Side-chain replacements in a minibinder for a DUF4180 protein

The target was a DUF4180 domain-containing protein from Bacillota: MDYQIISSNDKKYLEIISSTTPMRSESDALELVSLCGENDTDLVMIHYAALSEDFFELKTKVAGDILQKLMNYRIKAVAVIPDEIIQKGRFRELALEMNKGPHFRMVASREEAEAWLLQ

The starting binder was this: SPEMQAVKAEGAEYLREAIAELEAGGVTREELREMKQEMIGFLQRLDAIEPSRNVDFFLHFLQGMLEDGDIKDPEDYAEVLLFAADMMLDQFTQ

Structure prediction before any mutation:
């Protein structure tokens, strides 16, 4: 995973920029959890380039497996995803429901993602 | 807590049946609404015993679907409900 640690206002978060092996399994989510532990944060920003194509296909259960692991390890996460992807089909319905809760959010703007993550 | 585990065991049994029906397809709008209501019911019972972050997540998720009201495409709705049911079952059986 290509990542960096961002520090702002007495908080820090893990920013996942991209991955040569995009996230597609709970094993990849556990790697992310390990990075959070190593850097003493539970806040994560994940960019679209770090997510596999299967993440955006609900039938693969990739998104569910990843999100379940992040929830179990008490990670607060935001994904920065192009608006045209968020608005597609069944994924749009998932994104709408996720964005109503306090634990995970999908947005098109890095600025909005950072503002929500650091609240 | 024996109380929490009893509710989770009952909920897991219901979820296995609901998942099987959702995977088989052909679930009507009325049945989808009933499934969502039953799932919310189990979460509310767990919340009444001991609030948790994971129960809160599922409640926000499912109640948001109910509040939006209209089931526009029952196959899309069923797939999102199946997504939630799979996650809930995993949570209830840990």
């Amino acid at each position: 995973m290509d990542y960096q640690i961002i520090s702002s206002n007495d908080k820090k978060y893990l920013e996942i920029i991209s991955s040569t092996t995009p996230m597609r399994s709970e094993s990849d989510a556990l790697e992310l959890v390990s990075l959070c532990g190593e850097n003493d944060t539970d806040l994560v920003m994940i960019h679209y380039a770090a997510l596999s194509e299967d993440f955006f296909e609900l039938k693969t259960k990739v998104a569910g497996d990843i999100l379940q692991k992040l929830m179990n390890y008490r990670i607060k996460a935001v994904a920065v995803i192009p608006d045209e992807i968020i608005q597609k089909g069944r994924f749009r319905e998932l994104a709408l429901e996720m964005n109503k809760g306090p634990h995970f959010r999908m947005v098109a703007s890095r600025e909005e993602a950072e503002a929500w993550l650091l609240q | 807590s024996p109380e929490m585990q009893a509710v989770k065991a009952e909920g897991a049994e219901y979820l296995r049946e609901a998942i099987a029906e959702l995977e088989a397809g052909g679930v009507t709008r009325e049945e989808l609404r009933e499934m969502k209501q039953e799932m919310i019911g189990f979460l509310q019972r767990l919340d009444a015993i001991e609030p948790s972050r994971n129960v809160d997540f599922f409640l926000h998720f499912l109640q948001g679907m109910l509040e939006d009201g209209d089931i526009k495409d029952p196959e899309d709705y069923a797939e999102v409900l199946l997504f939630a049911a799979d996650m809930m079952l995993d949570q209830f059986t840990q």

All structures and outcomes here were computed by a prediction model rather than measured, and real binding may differ.

1. The first variant combined G64Y in helix 3 with E79D in helix 4. Binder Gly64 had made a backbone hydrogen bond with target Lys100, and Glu79 a salt bridge with target Arg90. Predicted affinity fell, so the starting design stayed the parent. No reliable pose emerged to explain why.

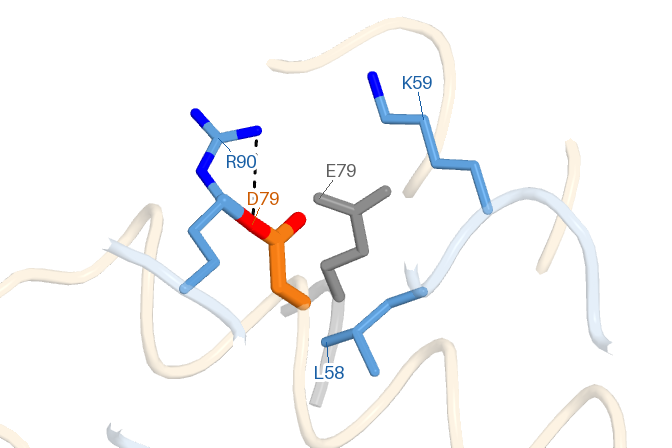
E79D near target Leu58, Lys59 and Arg90, with the old side chain gray, the new one orange and target residues blue. The close-ups each come from a single predicted structure, whose polar contacts are dashed; the text follows the consensus of the predictions, so the two can differ.

2. Next came E79Y and F83D in helix 4. Glu79 had paired with target Arg90, while Phe83 lay against target Leu58, Ala63, Gly64 and Leu94. Predicted binding was greatly reduced. The binder could not be placed with confidence, but putting a charge in a nonpolar patch while removing a salt bridge was plausibly costly.

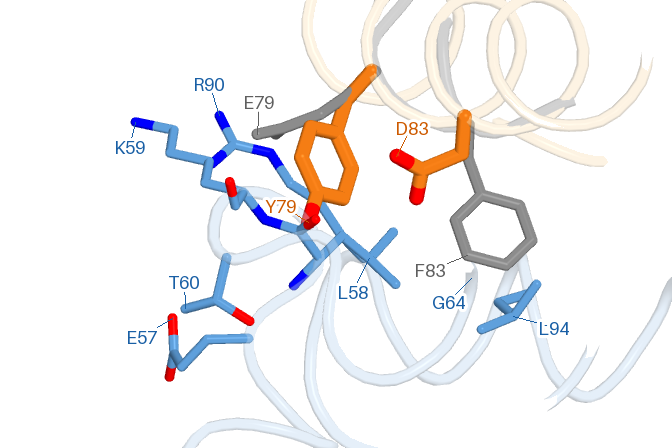
F83D and E79Y laid onto the parent's pose, near target Leu58, Gly64, Arg90 and Leu94.

3. D90N and Q91E changed the end of helix 4, where Asp90 had grazed target Gln68 and Gln91 had hydrogen-bonded to it. The modelled interface improved, and this variant became the parent. Both new residues hydrogen-bonded to Gln68, and binder Phe58 reached target Met71. The amide at 90 may have suited Gln68 better, though neither replacement was tested alone.

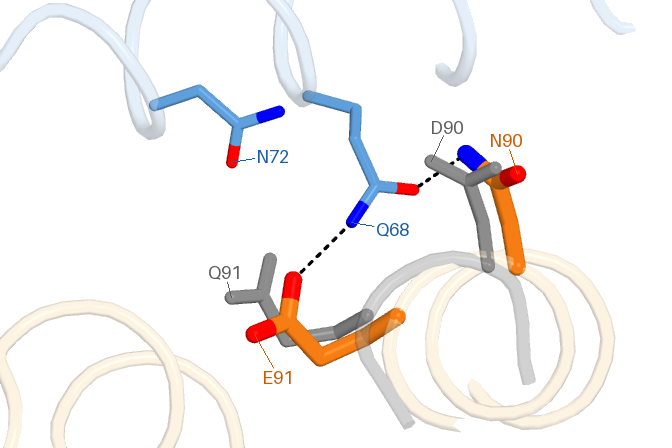
Q91E and D90N beside target Gln68 and Asn72.

4. M4A altered a helix 1 residue without lasting target contact, and E91Q replaced the glutamate bonded to target Gln68. Together they were expected to hurt. Ala4 stayed clear of the target, and Gln91 only brushed target Gln68 and Asn72. The lost hydrogen bond may have mattered, but so might the change in helix 1.

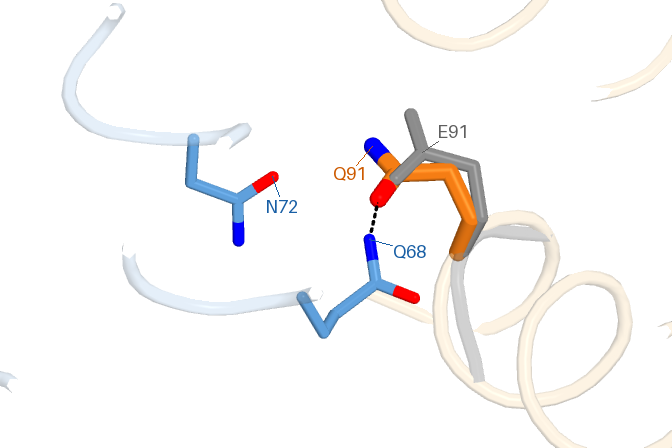
E91Q beside target Gln68 and Asn72.

5. In helix 3, R53T replaced an arginine touching target Arg74 and His103, and F57I a ring set among target Met71, Met98, His103 and Phe104. The modelled interface deteriorated. Thr53 kept only Arg74, Ile57 lost Met98 and Phe104, and hydrogen bonds to His103 disappeared. The shorter, branched side chains probably could not span this surface.

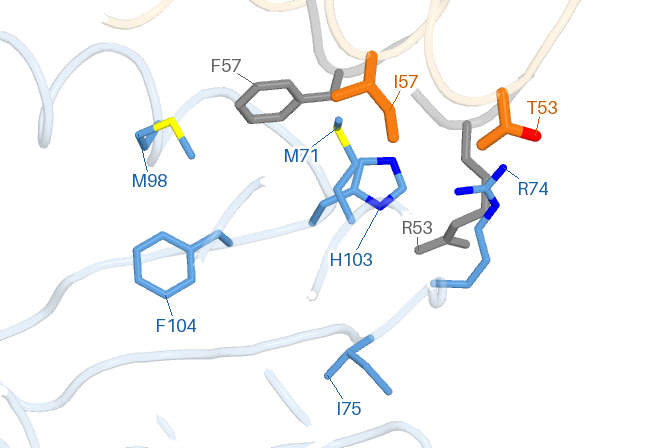
F57I and R53T among target Met71, Arg74, Met98, His103 and Phe104.

6. N54P in helix 3 was paired with E91Q. Asn54 had touched target Met71 and hydrogen-bonded to target Asn72, while Glu91 bonded to target Gln68. Predicted binding was essentially unchanged, and the parent was kept. Pro54 retained only Met71, but Gln91 now bonded to both Gln68 and Asn72, perhaps compensating.

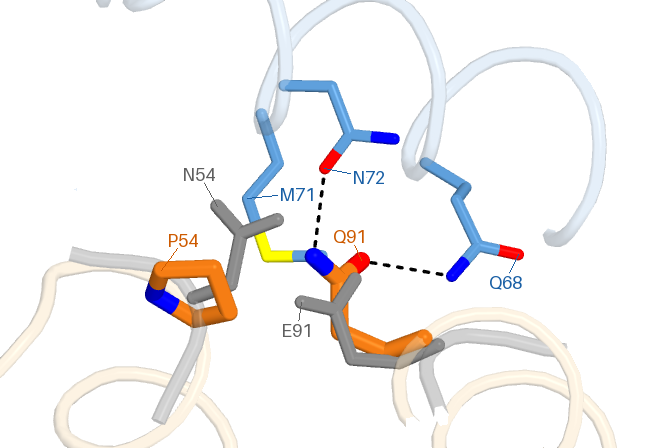
E91Q and N54P near target Gln68, Met71 and Asn72.

7. This variant carried F61W and E79D. Phe61 in helix 3 had rested on target Leu94 and Glu97, and Glu79 on target Leu58 and Arg90. Predicted affinity fell. Asp79 preserved the salt bridge, whereas Trp61 exchanged its packing for a hydrogen bond to the Glu97 backbone. Bonds to target His103 also vanished, suggesting that the larger ring had shifted helix 3.

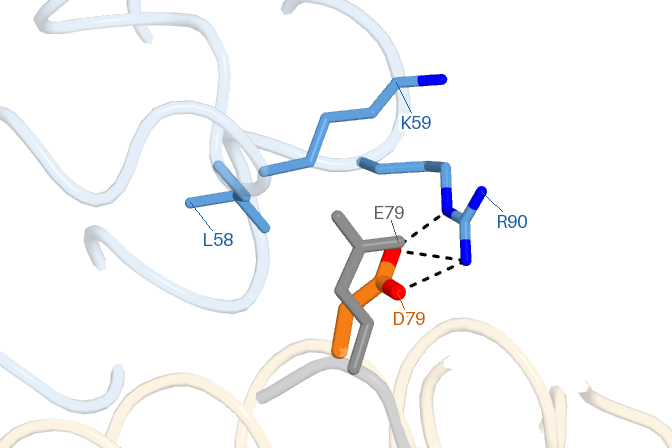
E79D with target Leu58, Lys59 and Arg90.

8. Q44D changed a helix 2 residue off the interface, and R53Y replaced the arginine that hydrogen-bonded to target His103 but sat near the positive target Arg74. Predicted affinity rose sharply, making this the new parent. Tyr53 lay against target Met71, Arg74 and His103, and binder Phe57 gained a backbone hydrogen bond with His103. Relief of repulsion and broader packing were likely reasons, although Asp44, still without steady contact, may have contributed.

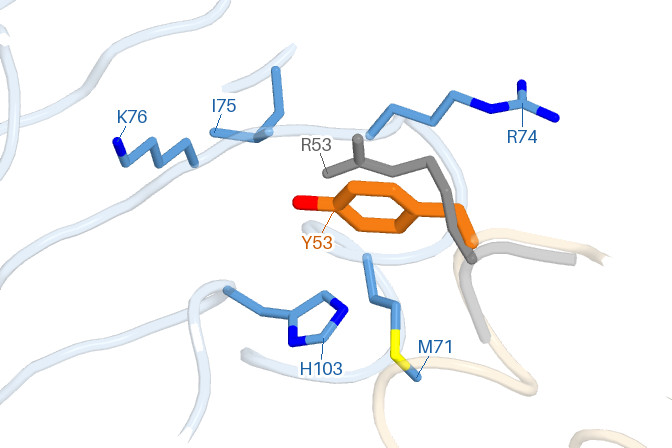
R53Y among target Met71, Arg74 and His103.

9. N54P returned alongside H60N, also in helix 3. Asn54 had bonded to target Asn72, and His60 had covered the target loop at Gly101, Pro102 and His103. Predicted binding was reduced. Asn60 no longer reached Gly101, and Pro54 lost the Asn72 bond, so either thinner loop coverage or the proline could have been responsible.

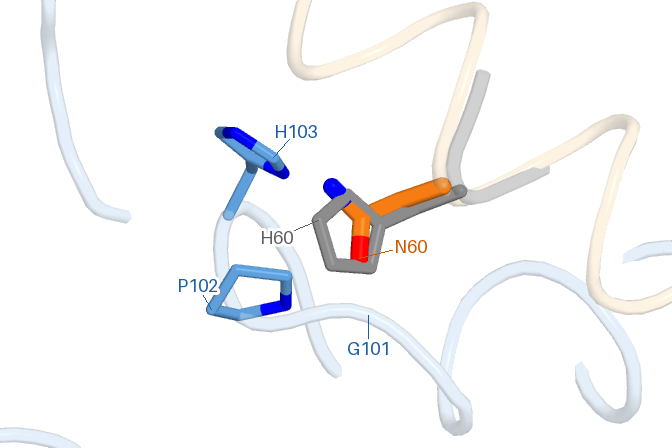
H60N against target Gly101, Pro102 and His103.

10. D56S and M87Q involved both contact helices. Asp56 had hydrogen-bonded to target His103, and Met87 had lain along target Gly64, Leu67 and Gln68. The modelled interface deteriorated badly. Ser56 scarcely reached His103, and Gln87 lost Leu67. Serine was probably too short for its site, and glutamine perhaps too polar for methionine's.

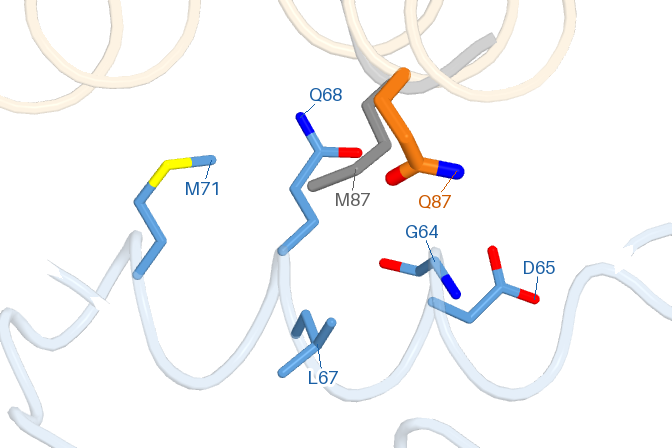
M87Q near target Gly64, Leu67 and Gln68.

11. With N54Y and D56Q, the hydrogen-bond partners of target Asn72 and His103 were both replaced. Predicted affinity fell steeply. Tyr54 leaned on target Gln68 and Met71, Gln56 found no lasting partner, and binder Tyr53 lost Met71. The added bulk apparently could not make up for the missing polar bonds.

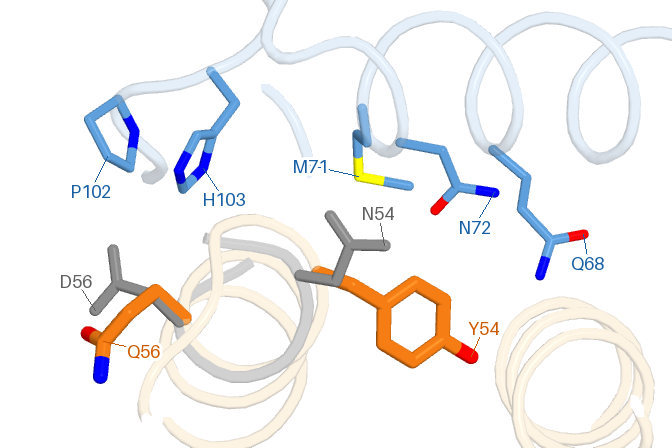
N54Y and D56Q near target Gln68, Met71, Asn72 and His103.

12. V80R replaced a helix 4 valine touching target Glu93, and Q94N shortened the binder's last residue, which had skimmed target Gln68 and Asn72. Predicted binding was about the same, and the parent stayed. Arg80 formed a salt bridge with target Glu97, while Asn94 made no steady contact. Binder Met65 lost its backbone bond with Glu97, possibly offsetting the gain.

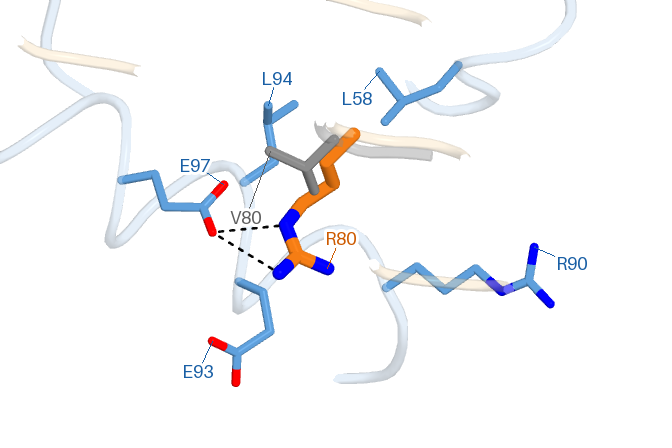
V80R beside target Glu93, Leu94 and Glu97.

13. Y53P and N54P put adjacent prolines early in helix 3, where the parent had engaged target Met71, Asn72, Arg74 and His103. The pair was expected to hurt severely. Pro53 touched only Arg74, and Pro54 hardly met Asn72. Beyond the loss of the ring, the constrained backbone may have displaced binder Phe57 and His60, which also shed contacts.

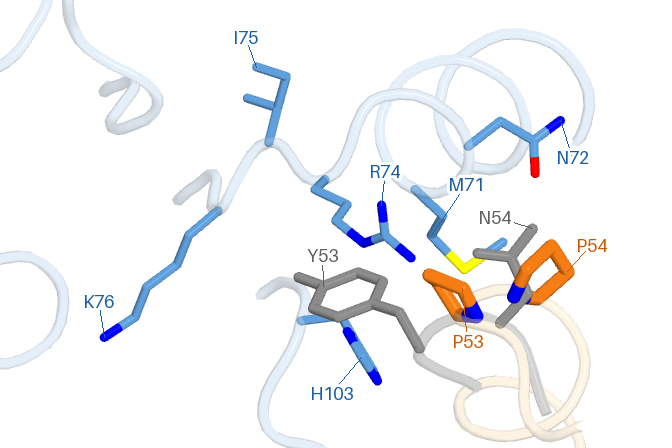
Y53P and N54P near target Met71, Asn72, Arg74 and His103.

14. F83L came alone, replacing the ring seated among target Ala63, Gly64, Leu94 and Met98. The modelled interface deteriorated. Of those partners, Leu83 kept only Gly64. Being hydrophobic was seemingly not enough, as this patch appeared to need the reach and breadth of phenylalanine.

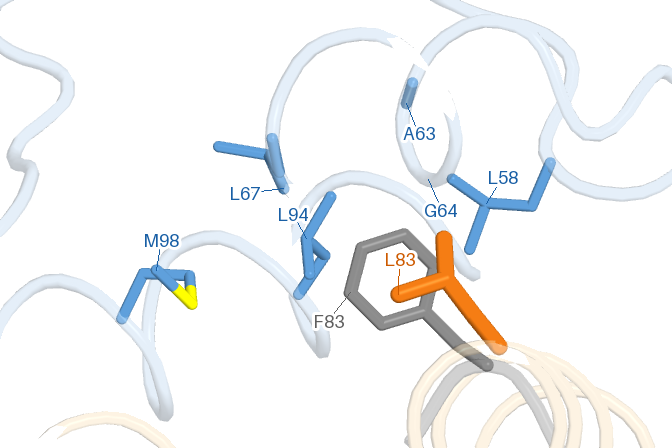
F83L among target Ala63, Gly64, Leu94 and Met98.

15. E75F and Q94Y changed residues at opposite ends of helix 4. Glu75 had lightly touched target Arg90, and Gln94 had brushed target Gln68 and Asn72. Predicted binding was much reduced. Phe75 settled against Arg90, Tyr94 found no steady partner, and helix 3 lost contacts with target His103 and Phe104. Removing a negative charge near Arg90 may have mattered, but the local contacts did not explain so large an effect.

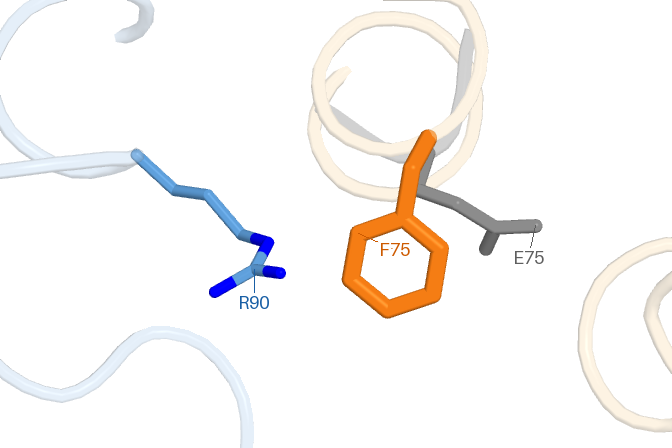
E75F beside target Arg90.

16. Y53H was combined with M87L. Tyr53 had covered target Met71, Arg74 and His103, while Met87 met target Gly64, Leu67 and Gln68. There was a large fall in predicted affinity. His53 kept the same partners, but Leu87 missed Leu67, as glutamine had. Methionine's long, flexible chain probably mattered, though the smaller ring at 53 could have shared the blame.

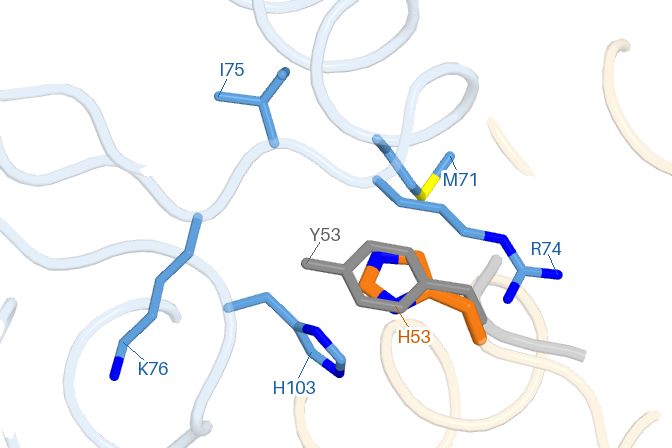
Y53H among target Met71, Arg74 and His103.

17. Y77E replaced a helix 4 tyrosine that had no lasting contact with the target. Predicted binding was improved, and the replacement was carried forward. Glu77 made no steady contact either, so the contacts offered no explanation. A negative charge near the start of a helix can stabilize it, which was one possibility.

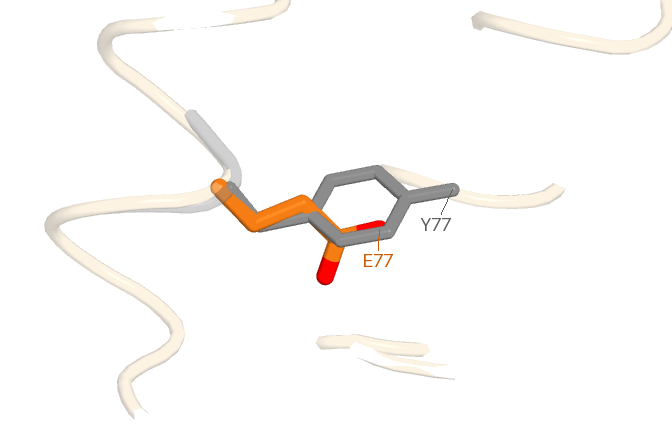
Y77E, with no target residue close enough to draw.

18. V80Y enlarged the valine resting against target Glu93. It was expected to hurt. Yet Tyr80 touched target Leu58, Arg90 and Glu93 and hydrogen-bonded to the Arg90 backbone, so the contacts did not account for the result. Since arginine had been tolerated here, the rigid ring was a likelier problem than size alone.

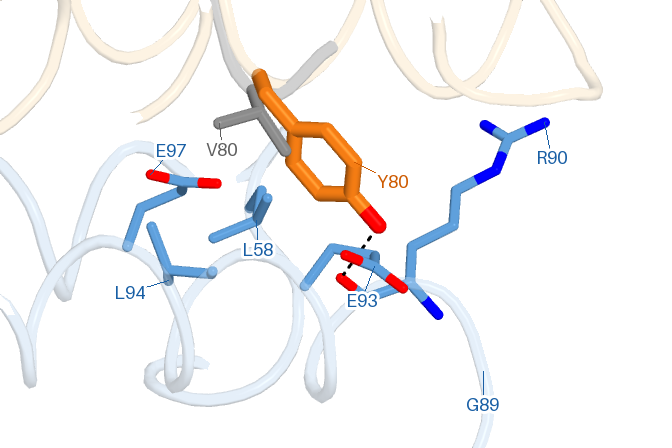
V80Y near target Leu58, Arg90 and Glu93.

The best design was variant 17, whose predicted binding was greatly improved over the start. It carried Q44D, R53Y, Y77E, D90N and Q91E: SPEMQAVKAEGAEYLREAIAELEAGGVTREELREMKQEMIGFLDRLDAIEPSYNVDFFLHFLQGMLEDGDIKDPEDEAEVLLFAADMMLNEFTQ

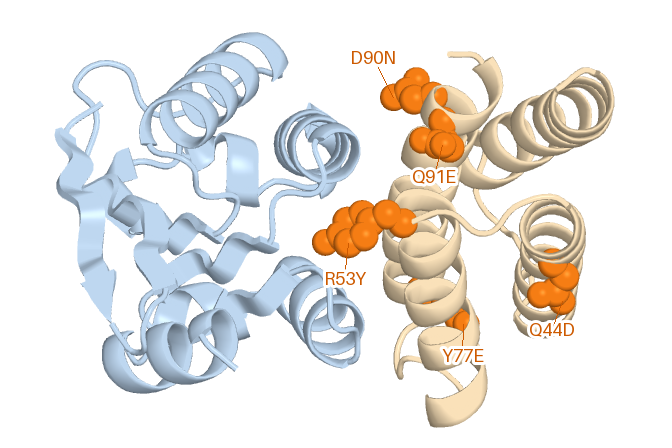
The final complex, with the target pale blue, the binder pale orange and side chains that differ from the start as orange spheres.

So what did this target want from a binder? The predictions favored a nonpolar core spread across helices 3 and 4. On helix 3, that meant aromatic rings: Tyr53 and Phe57 around target Met71 and His103, Phe61 against target Leu94 and Met98, and His60 over the loop at target Pro102. On helix 4, it meant the broad ring of Phe83 and the reach of Met87 toward target Leu67.

Around that core, they favored well-matched polar groups: Asn54 for target Asn72, Asp56 for target His103, acidic residues at 75, 76 and 79 for target Arg90, and Asp68 and Asp86 for target Lys100 and Lys61. Asn90 and Glu91 were favored as a pair, although their bonds to target Gln68 were not evident in the final model.

The predictions argued most directly against shrinking binder Phe83 or placing tyrosine at 80. Paired replacements also cautioned against a positive charge or a small residue at 53, against trimming the rings at 57 and 60 or enlarging the one at 61, and against giving up Asp56 or Met87. An added contact did not by itself mean higher predicted affinity.